Interviewer: The target is a DUF6894 domain-containing protein from Bradyrhizobium sp.

Target sequence: MPRYFFNVYHDRALIDDEGEELPDKHTAWKEATMTTGQMLQSMDGSFLPGTEWRLEVTDEFANPLYVIHVIAEKPR

Starting binder: DTLSPSEAAEAIVRGVREVIKEPGATIVFYLPVEGVRLLVRLVYRLERVRVFLNLGGHLALISISVKKFKEHPEEFKEKLEEAIEEKVELN

Designer: All the structures and outcomes here are computed predictions, not measurements.

Interviewer: What happens with phenylalanine in place of His58, aspartate in place of Leu59 and valine in place of Ala60, on the binder's fourth strand?

Designer: That candidate is expected to be a much weaker binder, with no reliable placement on the target. Leu59 rests against the target's His10 and Met43, while the other two contribute little contact. Putting a charge in that greasy spot is probably costly, though the mutations can't be separated.

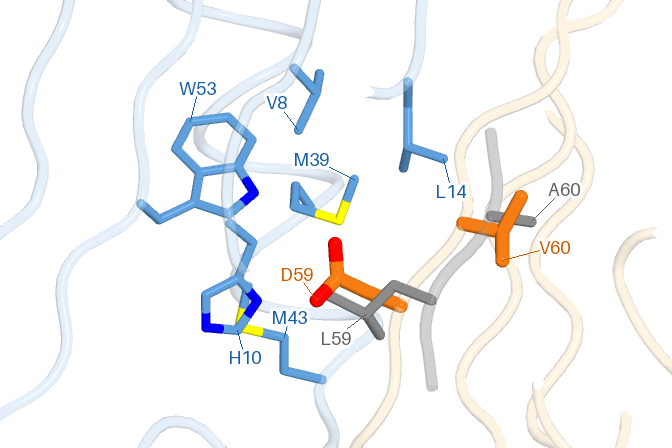
Aspartate in place of Leu59 and valine in place of Ala60 near the target's His10, Leu14 and Met43, with old side chains gray, new ones orange and target residues blue. Each close-up shows one of several predicted models, with close polar atoms joined by dashes; some don't hold up in repeat predictions, and the text doesn't count them.

Interviewer: And methionine in place of Tyr30, with leucine in place of Arg50?

Designer: We expect a much weaker binder. Arg50, on the third strand, forms salt bridges with the target's Glu20 and Glu31, which uncharged leucine cannot replace. That seems more important than losing Tyr30's faint contact with the target's Asp44.

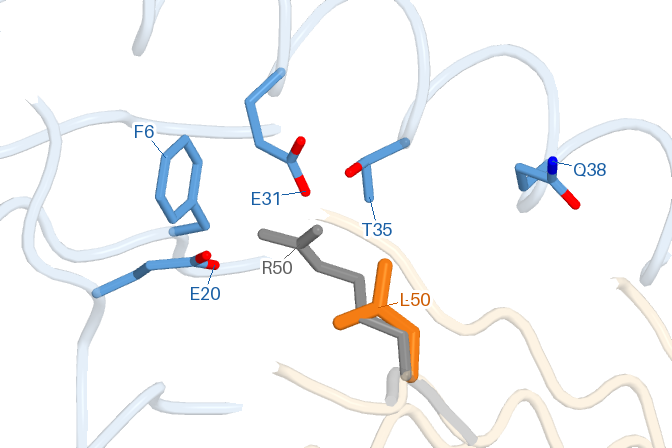
Leucine in place of Arg50, with the target's Glu20, Glu31 and Thr35.

Interviewer: What about histidine in place of Arg48 and isoleucine in place of Leu59?

Designer: This is expected to be a stronger binder and becomes the running best. On the third strand, His48 still lies against the target's Glu20. It gives up arginine's salt bridge and hydrogen bond but avoids the like charge of the target's Arg3. Ile59 trades the target's His10 for Met39 and keeps Met43, a good hydrophobic match. Either mutation could be responsible.

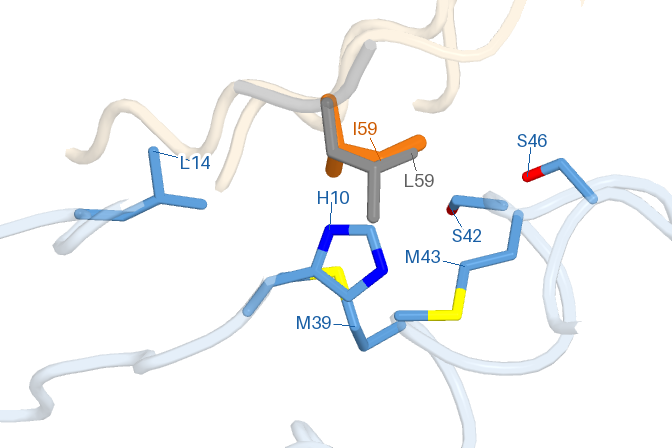
Isoleucine in place of Leu59, with the target's His10, Met39 and Met43.

Interviewer: On the second strand, how do threonine in place of Val43 and histidine in place of Arg45 fare?

Designer: The expectation is a much weaker binder. Threonine meets the target's Gln38 as valine does. Histidine stays against the target's Met34, but the salt bridge to Glu31 becomes a hydrogen bond, and the binder's Leu46 leaves that glutamate. Losing the charge pairing may be part of the cost.

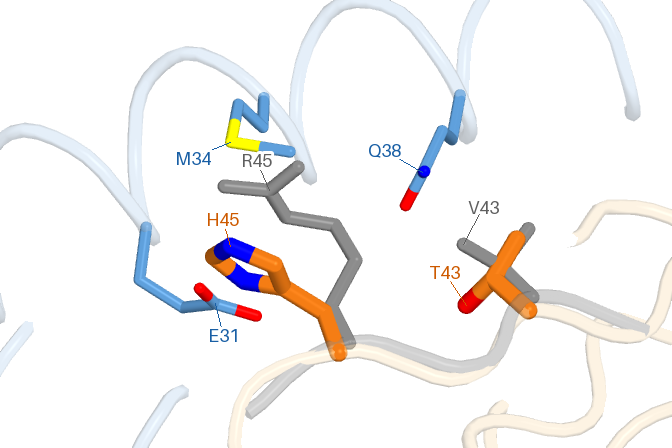
Histidine in place of Arg45 and threonine in place of Val43, with the target's Glu31, Met34 and Gln38.

Interviewer: Suppose we take lysine in place of Leu46 and methionine in place of Ile59.

Designer: Then we expect a weaker binder. Leu46, in a loop, leans on the target's Glu31, whereas lysine only grazes the area and forms no salt bridge. Met59 keeps the target's Met39 and Met43 and adds Ser42, so the loop looks the likelier cause.

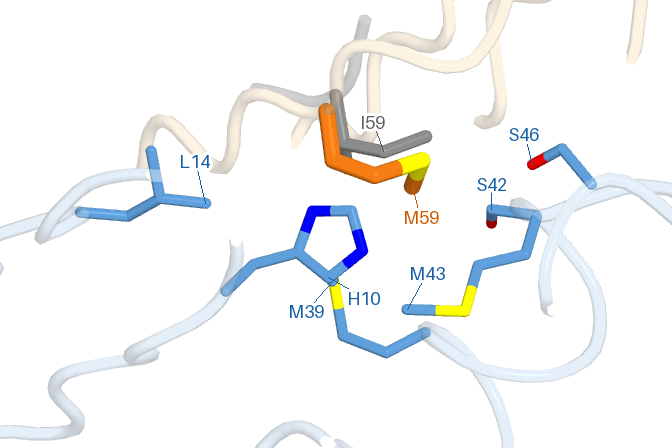
Methionine in place of Ile59, with the target's Met39, Ser42 and Met43.

Interviewer: How about leucine in place of Arg41, leucine in place of Arg45 and glutamine in place of Glu86?

Designer: It is expected to be a far weaker binder, and no dependable complex emerges. In the running best, Arg41 on the second strand hydrogen-bonds to the target's Gln41 and Ser42, Arg45 pairs with its Glu31, and Glu86 on the third helix pairs with its Arg12. Removing these charges together plausibly leaves too little polar anchoring.

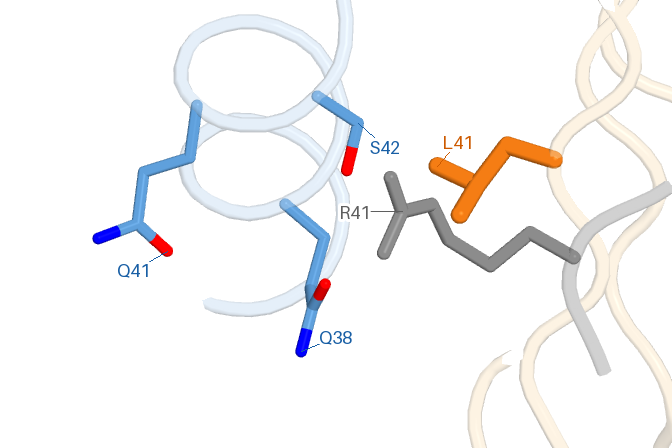
Leucine in place of Arg41, with the target's Gln38, Gln41 and Ser42.

Interviewer: What comes of phenylalanine in place of Ala60 and tyrosine in place of Lys68?

Designer: A much weaker binder is expected. Phenylalanine merely brushes the target's Leu14, as alanine does. Lys68, on the second helix, forms a salt bridge with the target's Glu18, while tyrosine finds no lasting partner, which may explain the decline.

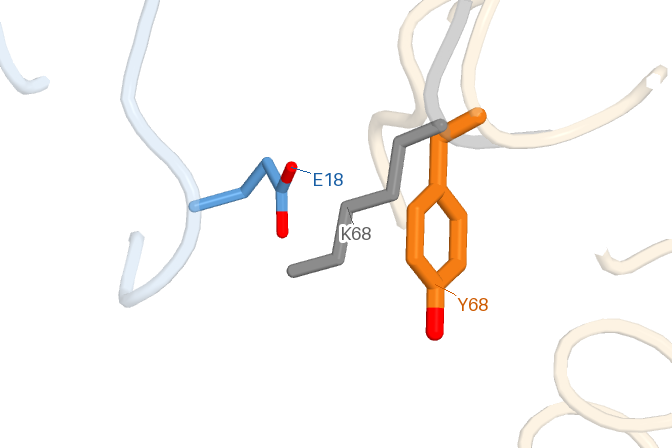
Tyrosine in place of Lys68, with the target's Glu18.

Interviewer: And histidine in place of Leu39, lysine in place of Leu61 and arginine in place of Lys68?

Designer: That candidate is expected to be a weaker binder. His39, on the second strand, retains contact with the target's Ser42 and Asp44, and Arg68 keeps the bridge to its Glu18. On the fourth strand, Leu61 touches the target's Met39; lysine also reaches Thr35 and Phe6, hydrogen-bonding to the latter's backbone. Burying its charge may cost more than those contacts return.

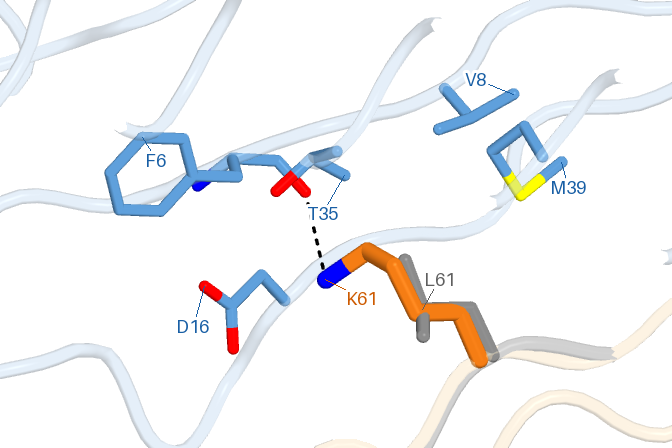
Lysine in place of Leu61, with the target's Phe6, Thr35 and Met39.

Interviewer: What about methionine in place of Asn54, lysine in place of Ser63 and aspartate in place of Glu86?

Designer: We expect a much weaker binder. Asn54, on the third strand, hydrogen-bonds to the target's backbone at Ser42 and Met43, which methionine's side chain cannot do. Asp86 keeps its salt bridge. Lys63, on the fourth strand, gains bridges to the target's Asp16 and Glu20, but the binder's Arg50 loses Glu20, suggesting competition.

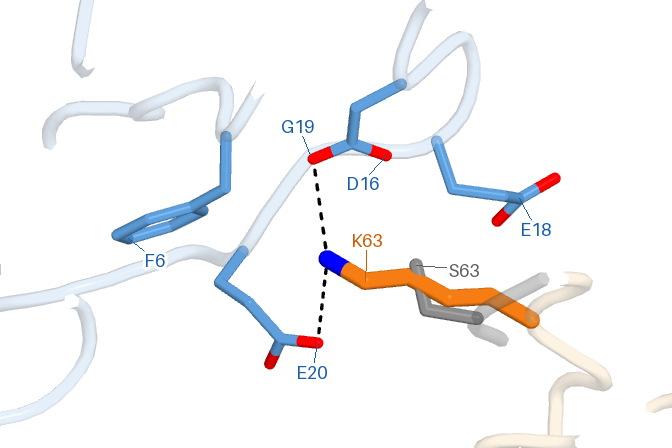
Lysine in place of Ser63, with the target's Asp16, Glu18 and Glu20.

Interviewer: Take methionine in place of Leu39, arginine in place of His48 and alanine in place of Leu90.

Designer: Together they are expected to give a much weaker binder. Arg48 gains salt bridges to the target's Asp16 and Glu18. However, Met39 on the binder loses the target's Asp44, and Ala90, on the third helix, loses a light touch on its Arg12. These contacts don't readily explain so large a drop.

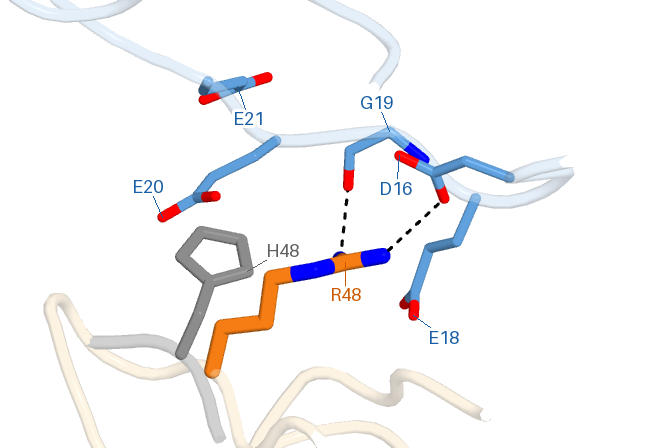
Arginine in place of His48, with the target's Asp16, Glu18, Gly19 and Glu20.

Interviewer: And valine in place of Ile64, with alanine in place of Leu90?

Designer: The expectation is a weaker binder. Position 64, on the fourth strand, skims the target's Glu18 either way, and Ala90 again misses its Arg12. Smaller side chains might loosen the binder's own packing, but the interface offers little explanation.

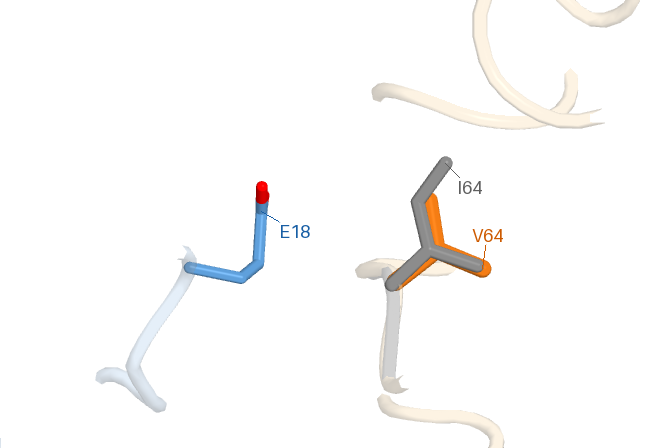
Valine in place of Ile64, with the target's Glu18.

Interviewer: How do methionine in place of Asn54, tryptophan in place of Ala60 and tyrosine in place of Glu86 do?

Designer: A far weaker binder is expected, with no trustworthy binding arrangement. The side chains that bond to the target's backbone and pair with its Arg12 are gone, and tryptophan adds bulk near its Leu14. Any of these could contribute.

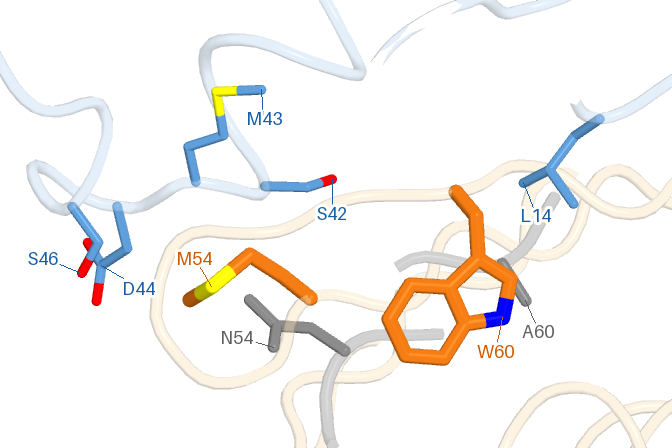
Methionine in place of Asn54 and tryptophan in place of Ala60, with the target's Leu14, Ser42 and Met43.

Interviewer: What about leucine in place of Arg41, phenylalanine in place of Arg50 and arginine in place of Lys68?

Designer: This is expected to be a much weaker binder, and it docks differently. Phe50 moves from the target's glutamates to its Val8, Leu14 and Met39. Leu41 lies against the target's Ser42 and Met43 without arginine's hydrogen bonds, and Arg68 has no steady partner. The original arginines probably help set the orientation.

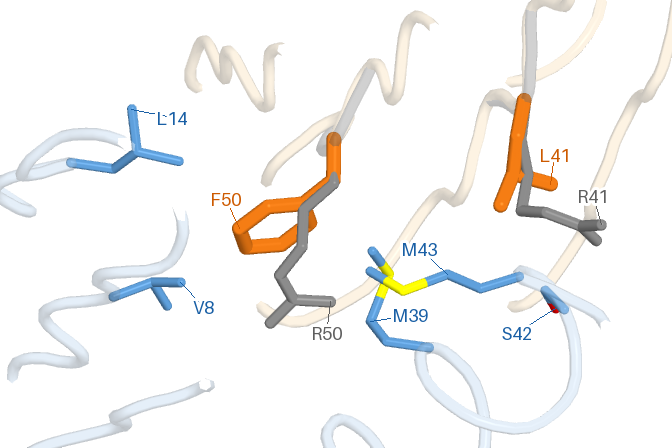
Phenylalanine in place of Arg50 and leucine in place of Arg41 near the target's Val8, Leu14, Met39 and Met43, with the old binder overlaid on the new pose.

Interviewer: And arginine in place of Val36, glutamate in place of Lys70 and leucine in place of Lys87?

Designer: We expect a stronger binder, so it takes over as the running best. Positions 36 and 70 make no stable target contact before or after. Lys87, on the third helix, sits near the target's Arg12, and leucine removes that repulsion. The binder's His58 now hydrogen-bonds to the target's Asp11, and its Ile59 backbone to Arg12. Charge relief is a plausible cause, though it isn't isolated.

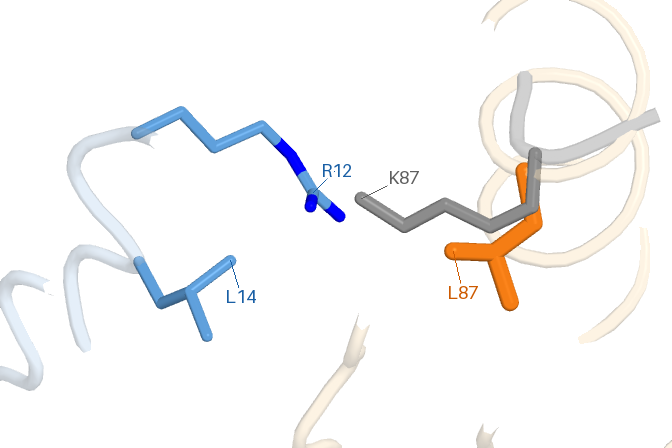
Leucine in place of Lys87, with the target's Arg12 and Leu14.

Interviewer: From there, what of lysine in place of Leu46 and phenylalanine in place of Leu90?

Designer: That is expected to be a weaker binder. Leu46 now nestles against the target's Leu22 and Glu31, and Leu90 against its Arg12. Lysine makes only glancing contact and phenylalanine nothing steady, so leucine seems to fit both spots better.

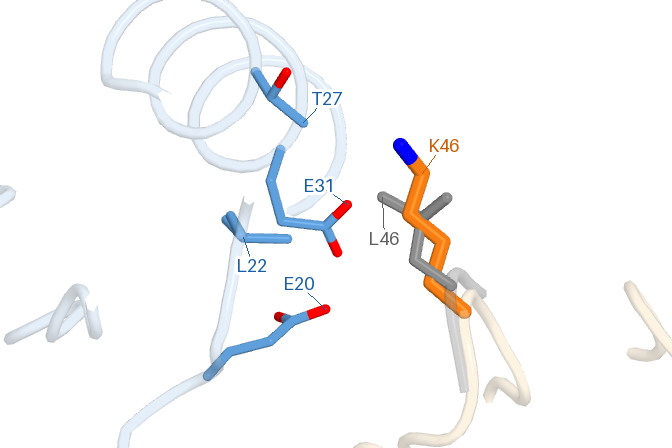
Lysine in place of Leu46, with the target's Glu20, Leu22, Thr27 and Glu31.

Interviewer: And histidine in place of Arg45, with valine in place of Ile64?

Designer: A weaker binder is the expectation. Histidine again reduces the salt bridge with the target's Glu31 to a hydrogen bond, while valine changes little at the interface. That fits a preference for positive charge at 45, although both mutations have appeared only in combinations.

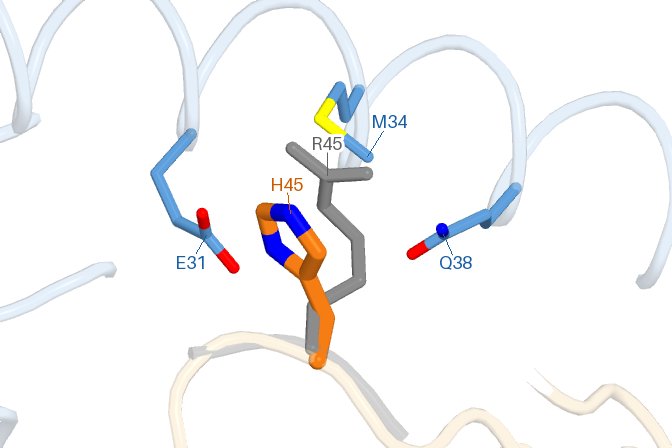
Histidine in place of Arg45, with the target's Glu31 and Met34.

Interviewer: What happens with glutamate in place of Arg50 and phenylalanine in place of Leu87?

Designer: We expect a much weaker binder. Glu50 preserves a hydrogen bond to the target's Thr35 but faces its Glu20 and Glu31 with a like charge, turning attraction into repulsion. That is the likely cause, since Phe87, like leucine, hardly reaches the target's Arg12.

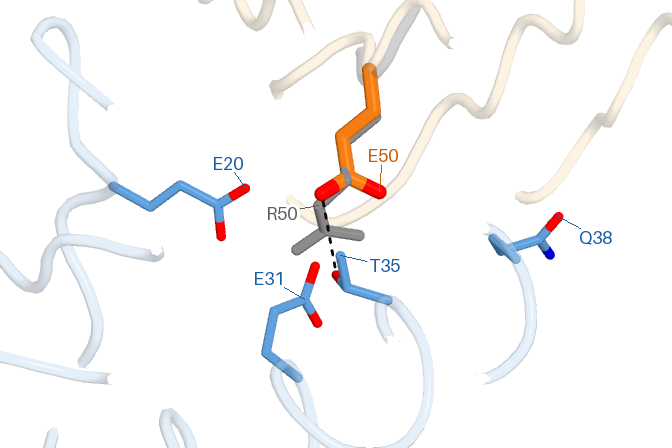
Glutamate in place of Arg50, with the target's Glu20, Glu31 and Thr35.

Interviewer: How about arginine in place of Ile27, threonine in place of Ser63 and arginine in place of Lys77?

Designer: It is expected to be about as strong a binder, and the running best stands. Positions 27 and 77, on the first strand and third helix, have no steady target contact. Threonine, much like serine, only grazes the target's Glu18.

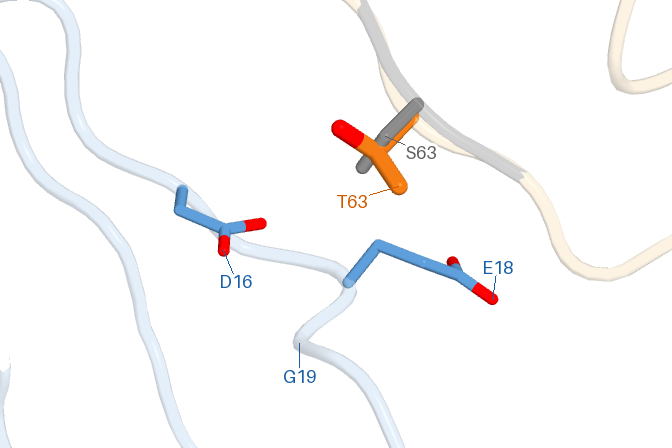
Threonine in place of Ser63, with the target's Asp16 and Glu18.

Interviewer: And aspartate in place of Asn54, with arginine in place of Leu90?

Designer: That candidate is expected to be a much weaker binder. Aspartate hydrogen-bonds to the target's Ser46 but, lacking asparagine's amide donor, loses the backbone bonds at Ser42 and Met43. Arg90 brings positive charge beside the target's Arg12. Both probably hurt.

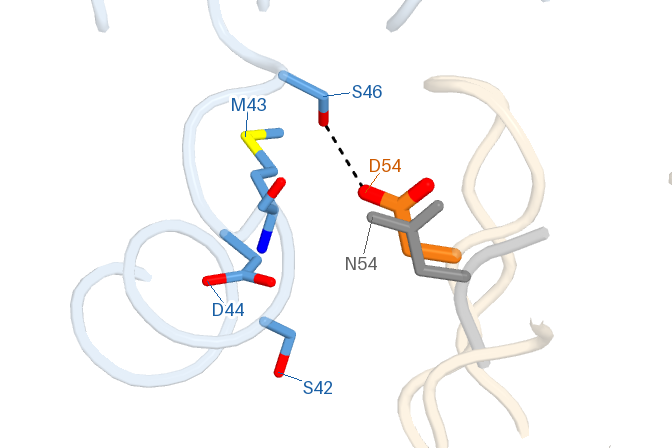
Aspartate in place of Asn54, with the target's Ser42, Met43 and Ser46.

Interviewer: Which design comes out best overall?

Designer: The one carrying His48, Ile59, Arg36, Glu70 and Leu87, which is expected to be a much stronger binder than the start, with a confidently predicted interface.

Its sequence: DTLSPSEAAEAIVRGVREVIKEPGATIVFYLPVEGRRLLVRLVYRLEHVRVFLNLGGHIALISISVKKFEEHPEEFKEKLEEAIEELVELN

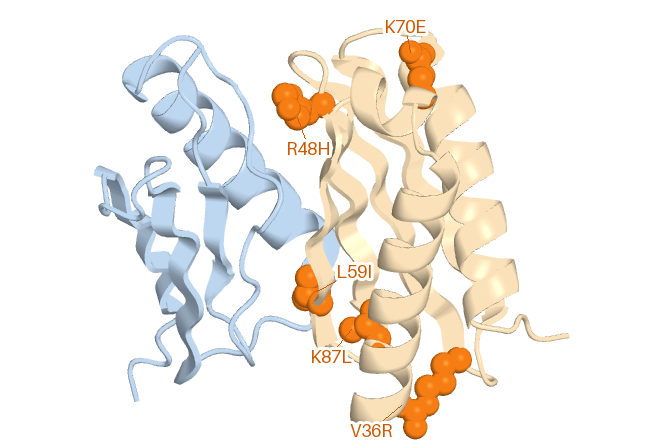
The whole final complex, with the target pale blue, the binder pale orange and side chains that differ from the start as orange spheres.

Interviewer: What does this target want from a binder?

Designer: The predictions favor positive charges facing its acidic residues: Arg50 at the target's Glu20 and Glu31, Arg45 at Glu31, and Lys68 at Glu18. They favor hydrogen-bond donors, Arg41 and Asn54, along the target's Gln41 to Met43. Hydrophobic side chains suit the rest of that helix, with the binder's Phe52 and Ile59 covering the target's Met39 and Leu46 meeting its Leu22 and Glu31. Around the target's Arg12, they favor Glu86 with uncharged leucines at 87 and 90.

Since the mutations come in groups, each preference is an inference. Still, the predictions argue against like charges facing each other, charged side chains at 59 or 61, and giving up the arginines at 41, 45 and 50 or the amide at 54 for extra contacts elsewhere.